Substitutions in a nanobody against an HxlR family regulator

The target was a DNA-binding HxlR family transcriptional regulator from Methanococcus maripaludis: MILKVLSKKNMKEILELLYKHDELYFSQFLQKLGLNHNTISRVLNELIDLEMVSKREDDTGGHKLSKTYYKITEKGKKVIIFYELESVFEDLKPDQKIVYQIVSK

The starting binder was a nanobody of 118 residues: QVQLVETGGGLVQAGGSLRLSCATSGFITLDESRGWYRQAPGKERELVASIYVFGFMIYADSVKGRFTISRDNAKNTISLEMNSLKPDDTAVYYCNIRRRGSGDYENWGQGTQVTVSS

Folding the sequences together gives this model.
């Protein structure tokens, strides 16, 4: 299930943006990725359903339409490691060894 | 555009130690890796060690157990601690950044000489 979701188009790019920036509101994904609204909405909703992304409503002052902000969760940060593993195995040659070290901040 | 500058090379006796360092920029993508390659006269350039954004590392069989790659994210540096050096480790050592994504990208330093005398 998780690997199937992570392999979907645009999933990596959206997770990378959220990892790099603490928090984004919806139109920032449009500006930064050049993807259409429906694609971004579908990916974000799927990531929220899997608890890899959280959202919050901006409710300050009350007389304007609120913005929805999106943030990567601690689970999402850990799941991103699967993308690095792909790169590591693509780079690995027979006369080399992989070493993994869990890096705490 | 990134300027990669290696430091820490030199002449050392067999069995000795050296520490190489390289200043870079912060990580940009999840597919990025950084590392050290070396090239001895008459040989092809080979990977010594690399380190990835989340801490996976690759080492050449010939240096595993003797060399340690590390990074300091606050200083945007990577280092190579070289212990139990052998004459066969003599080479020019290059700092390297690789990024995948919008086309493969590699950026190389000018290199620093490491010479291990017996």
């Amino acid at each position: 299930m998780i690997l199937k979701v992570l392999s979907k188009k645009n999933m990596k790019e959206i997770l990378e943006l959220l990892y790099k920036h603490d928090e984004l509101y919806f139109s920032q994904f449009l500006q930064k990725l050049g993807l259409n609204h429906n694609t971004i909405s579908r990916v974000l909703n799927e990531l929220i359903d899997l608890e890899m992304v959280s959202k919050r409503e901006d409710d300050t002052g009350g007389h304007k339409l609120s913005k929805t902000y999106y943030k990567i969760t601690e689970k999402g940060k850990k799941v991103i490691i699967f993308y690095e593993l792909e790169s590591v195995f693509e780079d690995l040659k027979p006369d080399q060894k992989i070493v993994y070290q869990i890096v705490s901040k | 555009q990134v300027q990669l500058v290696e430091t820490g090379g030199g002449l050392v006796q067999a069995g000795g130690s050296l520490r190489l360092s390289c200043a870079t920029s912060g990580f940009i993508t999840l597919d990025e890796s950084r590392g050290w390659y070396r090239q001895a006269p008459g040989k092809e350039r080979e990977l010594v060690a690399s380190i990835y954004v989340f801490g996976f590392m690759i080492y050449a069989d010939s240096v595993k157990g003797r060399f340690t790659i590390s990074r300091d994210n606050a200083k945007n540096t990577i280092s190579l601690e070289m212990n139990s050096l052998k004459p066969d480790d003599t080479a020019v050592y290059y700092c390297n950044i690789r990024r995948r994504g919008s086309g493969d990208y590699e950026n190389w330093g000018q290199g620093t000489q490491v010479t291990v005398s017996s």

All structures and outcomes here were computed rather than measured, so read each effect on binding as a prediction. Numbering runs sequentially along each chain and follows no antibody scheme.

The site combined a helical surface, including target K12, E16, Y19 and residues from I80 to D91, with a strand from Q96 to V99. In the binder's CDR2 loop, Y52, F54, F56 and I58 covered a largely hydrophobic patch around target I80, I81, L85 and V88, while the backbone of binder residues 53 to 55 hydrogen-bonded to target E84. Binder M57 and Y59 paired backbone to backbone with the target strand. Around the edges, salt bridges joined binder D31 to target K12, binder D61 to target K97, and binder R98 and R100 to target D91.

Each mutant was built on and compared with the baseline, the best design so far, which at first was the starting nanobody.

The binder with V53I+F56Y was expected to bind far less avidly than the baseline. In CDR2, V53 had bonded to target E84 through its backbone, and F56 had nestled among target I81, E84, L85, V88 and Y100. The mutant could not be placed reliably. A hydroxyl may have been costly in that greasy pocket, but the two substitutions were not separated.

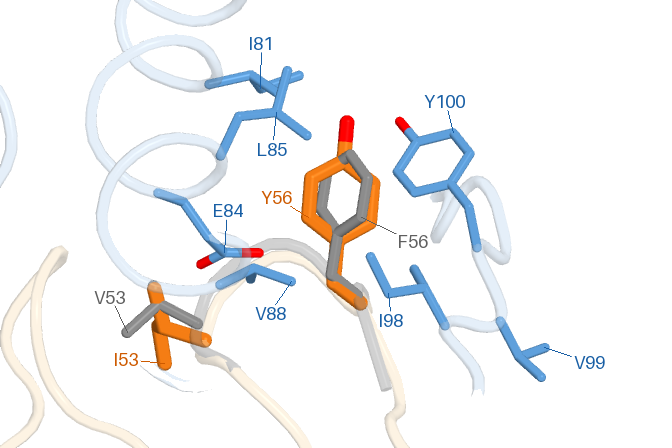
V53I+F56Y laid onto the baseline pose near target E84, L85 and V88, with old side chains gray, new ones orange and target residues blue. Each close-up shows one of several predicted models, with close polar atoms joined by dashes; some don't hold up in repeat predictions, and the text doesn't count them.

The D31E+G55F mutant was predicted to underperform the baseline. In CDR1, the longer E31 lost the salt bridge to target K12. Binder F55 kept the backbone bond to target E84 and lay against I80, I81 and E84, but binder F54 lost target I81 and binder I58 lost target D91. The new ring may have competed with its neighbor for the same surface.

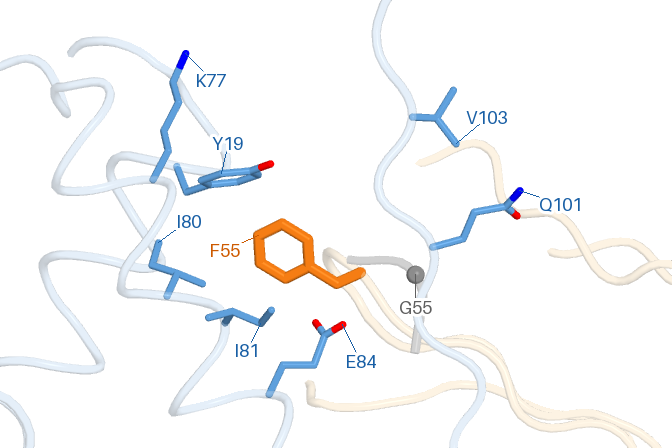
G55F beside target I80, I81 and E84.

Y52M+R100Y pushed predicted binding sharply downward. Binder Y52 had hydrogen-bonded to target D91, and R100 in CDR3 had formed a salt bridge with the same carboxylate. No dependable model of the complex emerged, but removing both partners of that acid was a plausible cause.

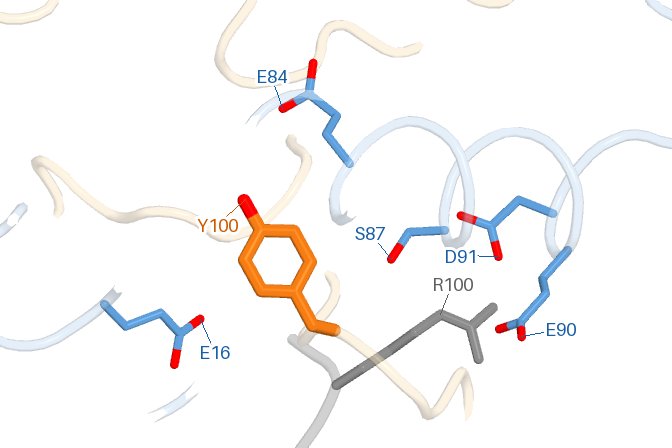
R100Y laid onto the baseline pose near target S87, E90 and D91.

According to the prediction, T29R+V53T made the binder no better or worse at holding the target. In CDR1, T29 had only grazed target E16, and R29 sat near the like charge of target K20. Binder T53, similar in shape to valine, preserved the backbone bond to target E84. Neither offered a favorable new contact.

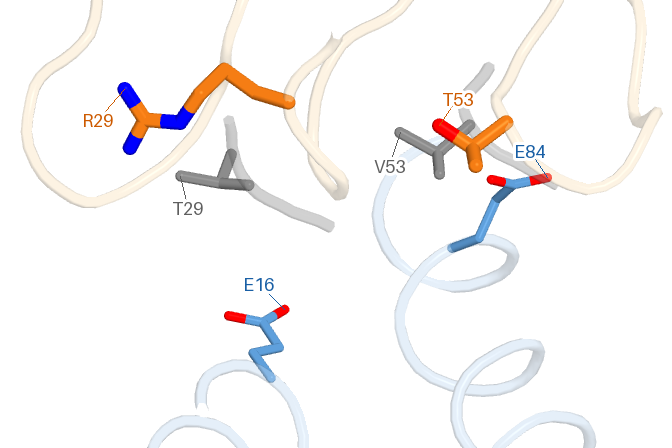
T29R+V53T with target E16 and E84.

With D31E+G55P, the binder was expected to bind far less avidly than the baseline, and its position on the target became uncertain. This mutant differed from D31E+G55F only at position 55, so proline accounted for the further drop. Proline lacks an amide hydrogen and restricts the backbone, which probably disrupted the loop's bonding to target E84.

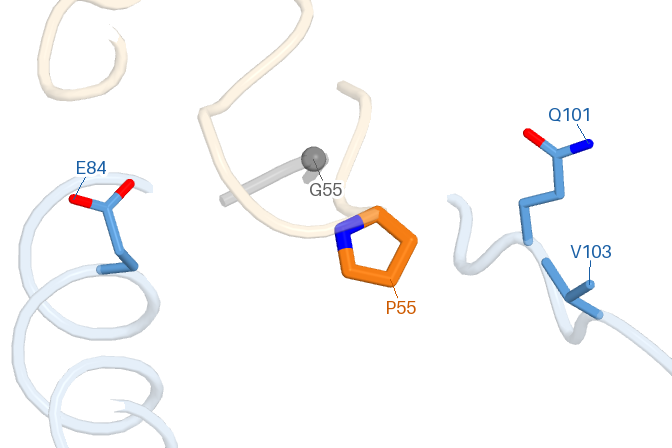
G55P near target E84, Q101 and V103.

The binder with Y52P+F54D fell far short of the baseline in predicted binding. Binder Y52 had covered target E84, S87 and V88, and binder F54 had covered target Y19, I80, I81 and E84. The new contacts could not be modelled with confidence, but losing both rings and bringing an acid toward E84 were likely liabilities.

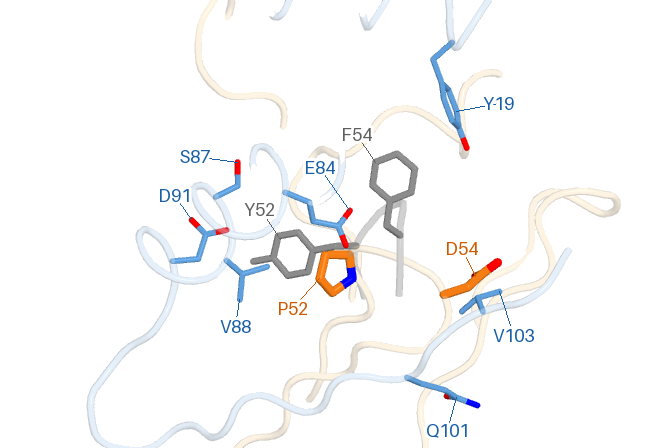
Y52P+F54D laid onto the baseline pose near target Y19, E84, V88 and D91.

D31T+Y59W moved computed binding downward. Binder W59 behaved like the tyrosine, pairing with the backbone of target K97 and resting on V99. Binder T31 gave up the salt bridge to target K12 and only brushed E16, Y83 and E84. That loss may have outweighed new packing by binder L47 on target Q96 and binder M57 on target Q101.

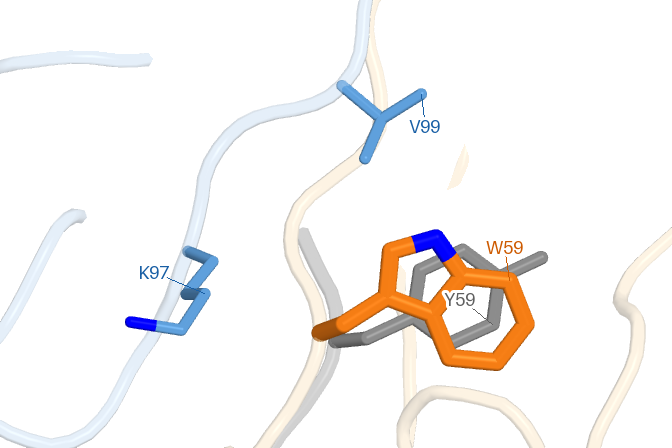
Y59W beside target K97 and V99.

By prediction, Y52K+R100K left the binder far worse at holding the target, with no reliable bound arrangement. Lysine kept the charge at binder position 100, though not arginine's forked group that had met target D91. At position 52 it put a charge where a ring had covered target V88, probably the harsher change.

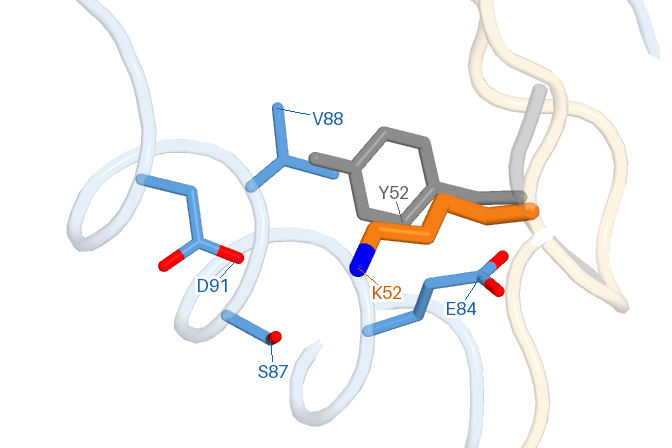
Y52K near target E84, S87, V88 and D91.

The V53L+F56Y mutant was expected to bind much less avidly than the baseline. As with V53I+F56Y, no trustworthy complex was obtained. Suspicion fell on the shared tyrosine, since burying a hydroxyl near target L85 and V88 would strip it of water without necessarily supplying a partner.

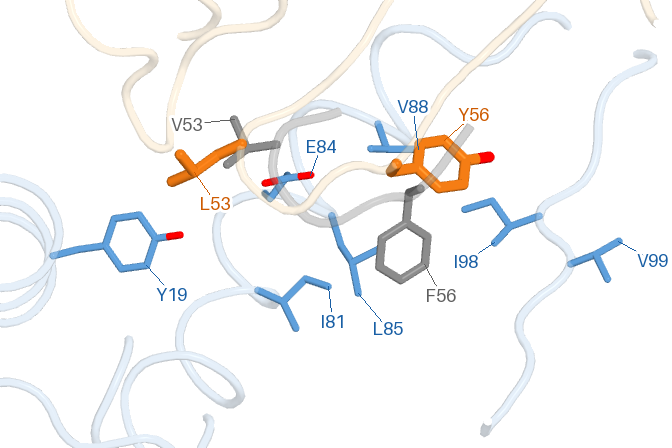
V53L+F56Y with target Y19, E84, L85 and V88.

The binder with G55I+Y59Q roughly matched the baseline in predicted binding. Binder I55 kept its bond to target E84, packed against I81 and Q101, and paired with the Q101 backbone, while binder F56 and M57 also gained packing. Binder Q59 retained the backbone bond to target K97 but no longer covered V99. Gains and losses may have cancelled.

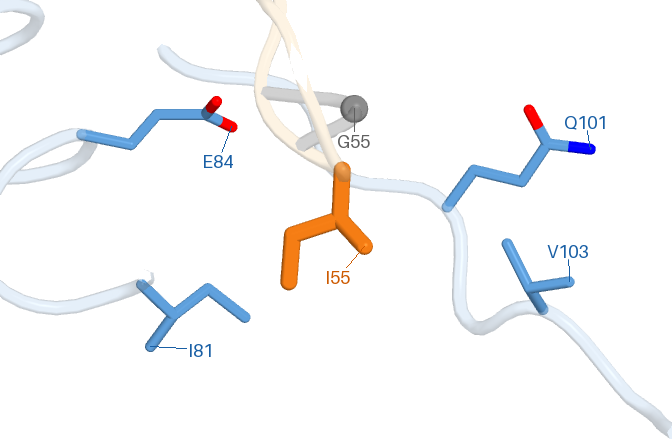
G55I beside target I81, E84 and Q101.

F54Y+F56N drove modelled binding steeply downward. Both binder phenylalanines had lain against target I81 and its neighbors, and both replacements were more polar, with asparagine also much smaller. Poorer coverage of the hydrophobic patch was a reasonable inference, although the mutant's placement was too uncertain to confirm it.

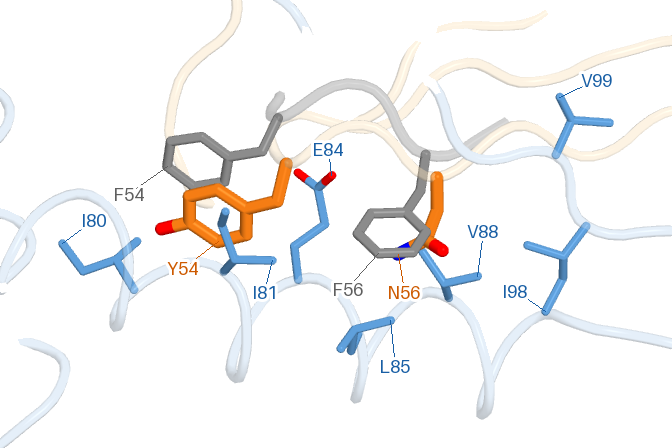
F54Y+F56N laid onto the baseline pose near target I80, I81, L85 and V88.

According to the prediction, F56W+R100S weakened the binder's hold. Binder W56 kept the old pocket contacts, reached target I98 and hydrogen-bonded to the backbone of I81. However, binder S100 could not form the salt bridge to target D91, and the bridge from binder D31 to target K12 also disappeared. The lost charge pairs may have mattered, as may the bulkier ring.

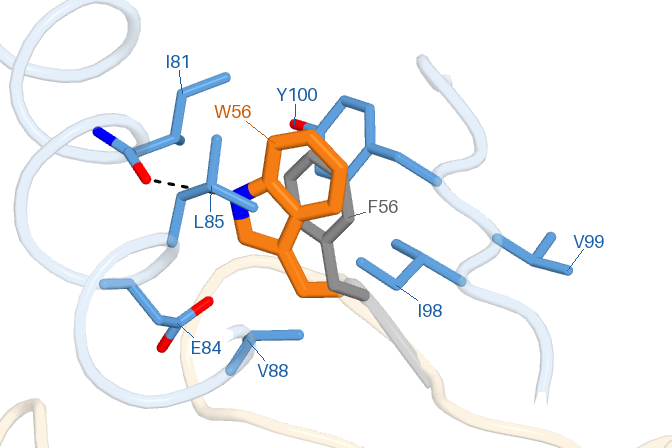
F56W among target I81, L85, V88 and I98.

The binder with F27Q+V53L was expected to bind more avidly than the baseline. Position 27 in CDR1 made no lasting target contact before or after, and L53 kept the backbone bond to target E84. The gains lay elsewhere: binder R99 formed a salt bridge with target E16, while binder L30 and R100 packed against target E84 and S87, respectively. The loops may have settled differently, though neither substitution could be credited alone. Both were carried forward as the new baseline.

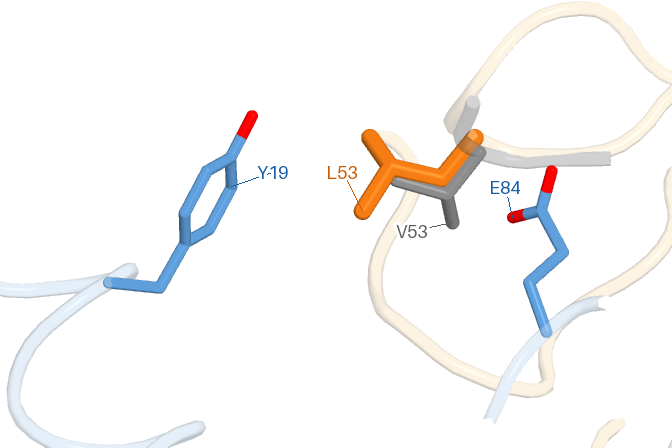
V53L near target Y19 and E84.

The F56G+M57I mutant was predicted to underperform this new baseline by a wide margin. Binder G56 bonded to target E84 through its backbone but had no side chain for the pocket. Binder I57 lost methionine's backbone pairing and packing with target V99, and binder Y59 lost its pairing with target K97. The binder appeared to have partly peeled off the strand.

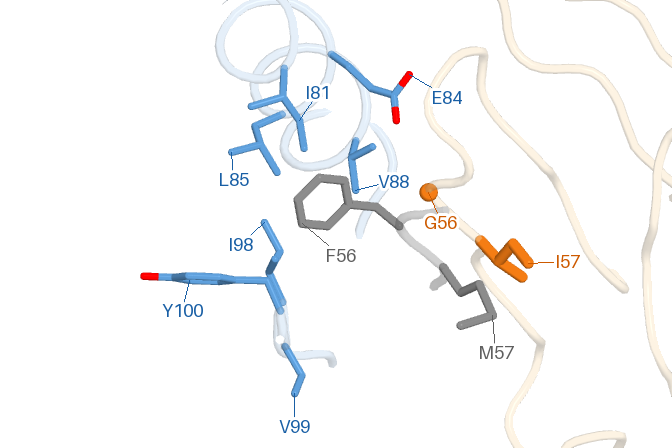
F56G+M57I with target E84, L85, V88 and V99.

Y52M+L53F pushed predicted binding downward. Binder M52 still covered target E84 and V88 but lacked tyrosine's hydrogen bond to D91. Binder F53 and L30 gained contact with target Y19, while L30 left target Y83 and E84, and binder D31 lost a hydrogen bond to target S87. The missing polar bonds may have cost more than the new packing returned.

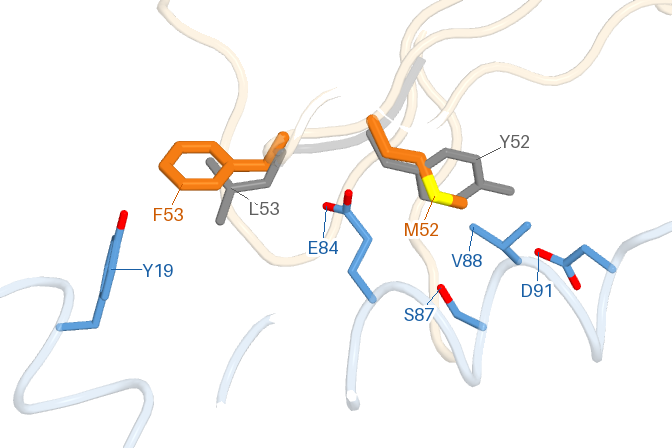
Y52M+L53F beside target Y19, E84, V88 and D91.

According to the prediction, L53Y+R100E made the binder better at holding the target. Binder Y53 kept the backbone bond to target E84 and both packed against and hydrogen-bonded to Y19. The charge reversal at binder position 100 exchanged salt bridges with target E90 and D91 for one with K12, while binder R98 still engaged D91. Binder L30 shifted from target I80, Y83 and E84 to Y19. Each new side chain found a complementary partner, so either could have helped. Both joined the baseline.

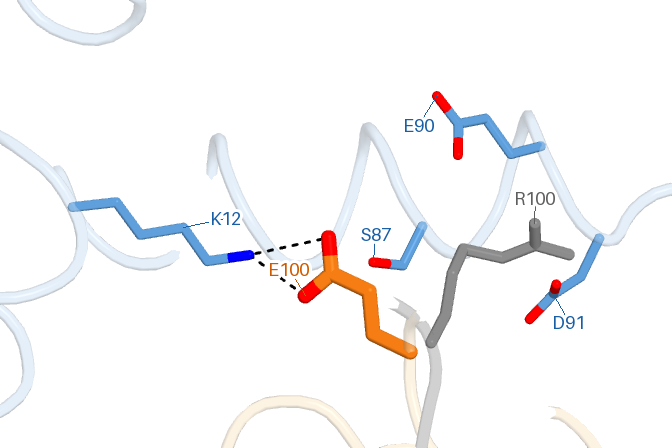
R100E with target K12, E90 and D91.

With F56V+M57V, the binder was expected to bind far less avidly than the updated baseline. Binder V56 touched target V88 and I98 but no longer reached I81, E84, L85 or Y100. Binder V57 kept the backbone bond to target V99 without packing against it. Valine seemed too short to replace either side chain.

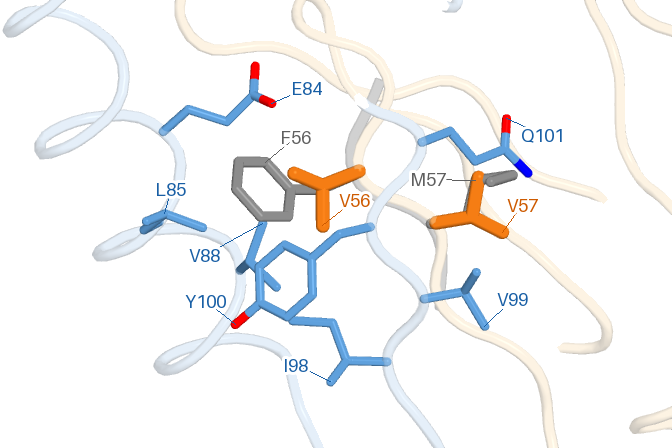
F56V+M57V near target L85, V88, I98 and V99.

The binder with F56W+M57F trailed the baseline in computed binding. Binder W56 gained target I98 but lost I81. Binder F57 preserved the contacts with target V99 and added Q101, whose backbone also paired with binder G55. The larger rings may have fitted less comfortably despite their reach.

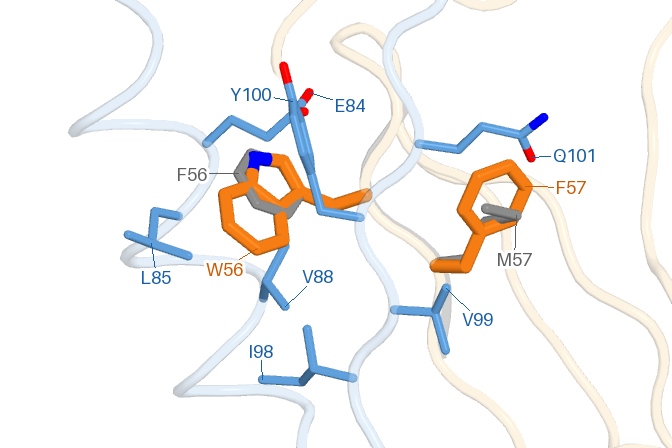
F56W+M57F beside target L85, I98, V99 and Q101.

F56W+M57L sent predicted binding far below the baseline. Yet binder W56 retained phenylalanine's partners and added target I98, binder L57 held target V99 and reached Q101, and binder G55 again paired with Q101. The contacts did not explain the drop. Alongside W56, leucine at position 57 fared worse than phenylalanine had.

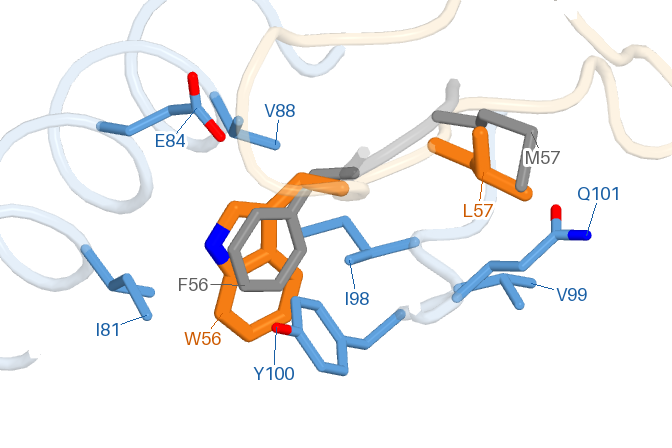
F56W+M57L beside target I81, I98, V99 and Q101.

The best design overall carried F27Q+V53Y+R100E and was predicted to bind far better than the starting nanobody, with a confidently modelled interface. Its sequence was: QVQLVETGGGLVQAGGSLRLSCATSGQITLDESRGWYRQAPGKERELVASIYYFGFMIYADSVKGRFTISRDNAKNTISLEMNSLKPDDTAVYYCNIRREGSGDYENWGQGTQVTVSS

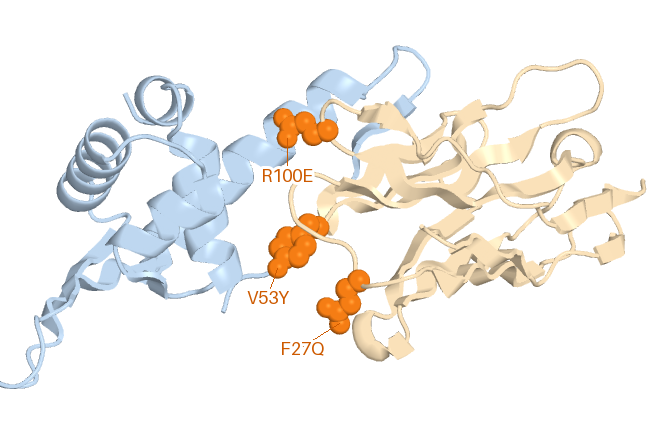
The final complex, with the target pale blue, the binder pale orange and the side chains of F27Q+V53Y+R100E as orange spheres.

Taken together, the predictions favored a binder whose CDR2 covered the target's hydrophobic patch with F54, F56 and I58 and presented its backbone to target E84. They favored tyrosines at binder positions 52 and 53, where a ring could pack while a hydrogen bond reached target D91 or Y19. Binder M57 and Y59 secured the target strand by backbone pairing and by covering V99. At the rim, the preferred design matched charges, with binder D31 and E100 facing target K12, binder D61 facing target K97, and binder R98 facing target D91.

Because substitutions came in pairs, most preferences at single positions remained inferences. Every mutant that replaced binder D31, Y52, F54, F56 or M57 had weaker predicted binding, and at position 56 this held for smaller, larger and more polar residues alike. Position 53 was more permissive, and position 55 accepted isoleucine in one pairing. The predictions favored keeping proline out of the loop around target E84, keeping polar groups off the hydrophobic patch, and avoiding extra bulk at positions 56 and 57, even when it brought new contacts.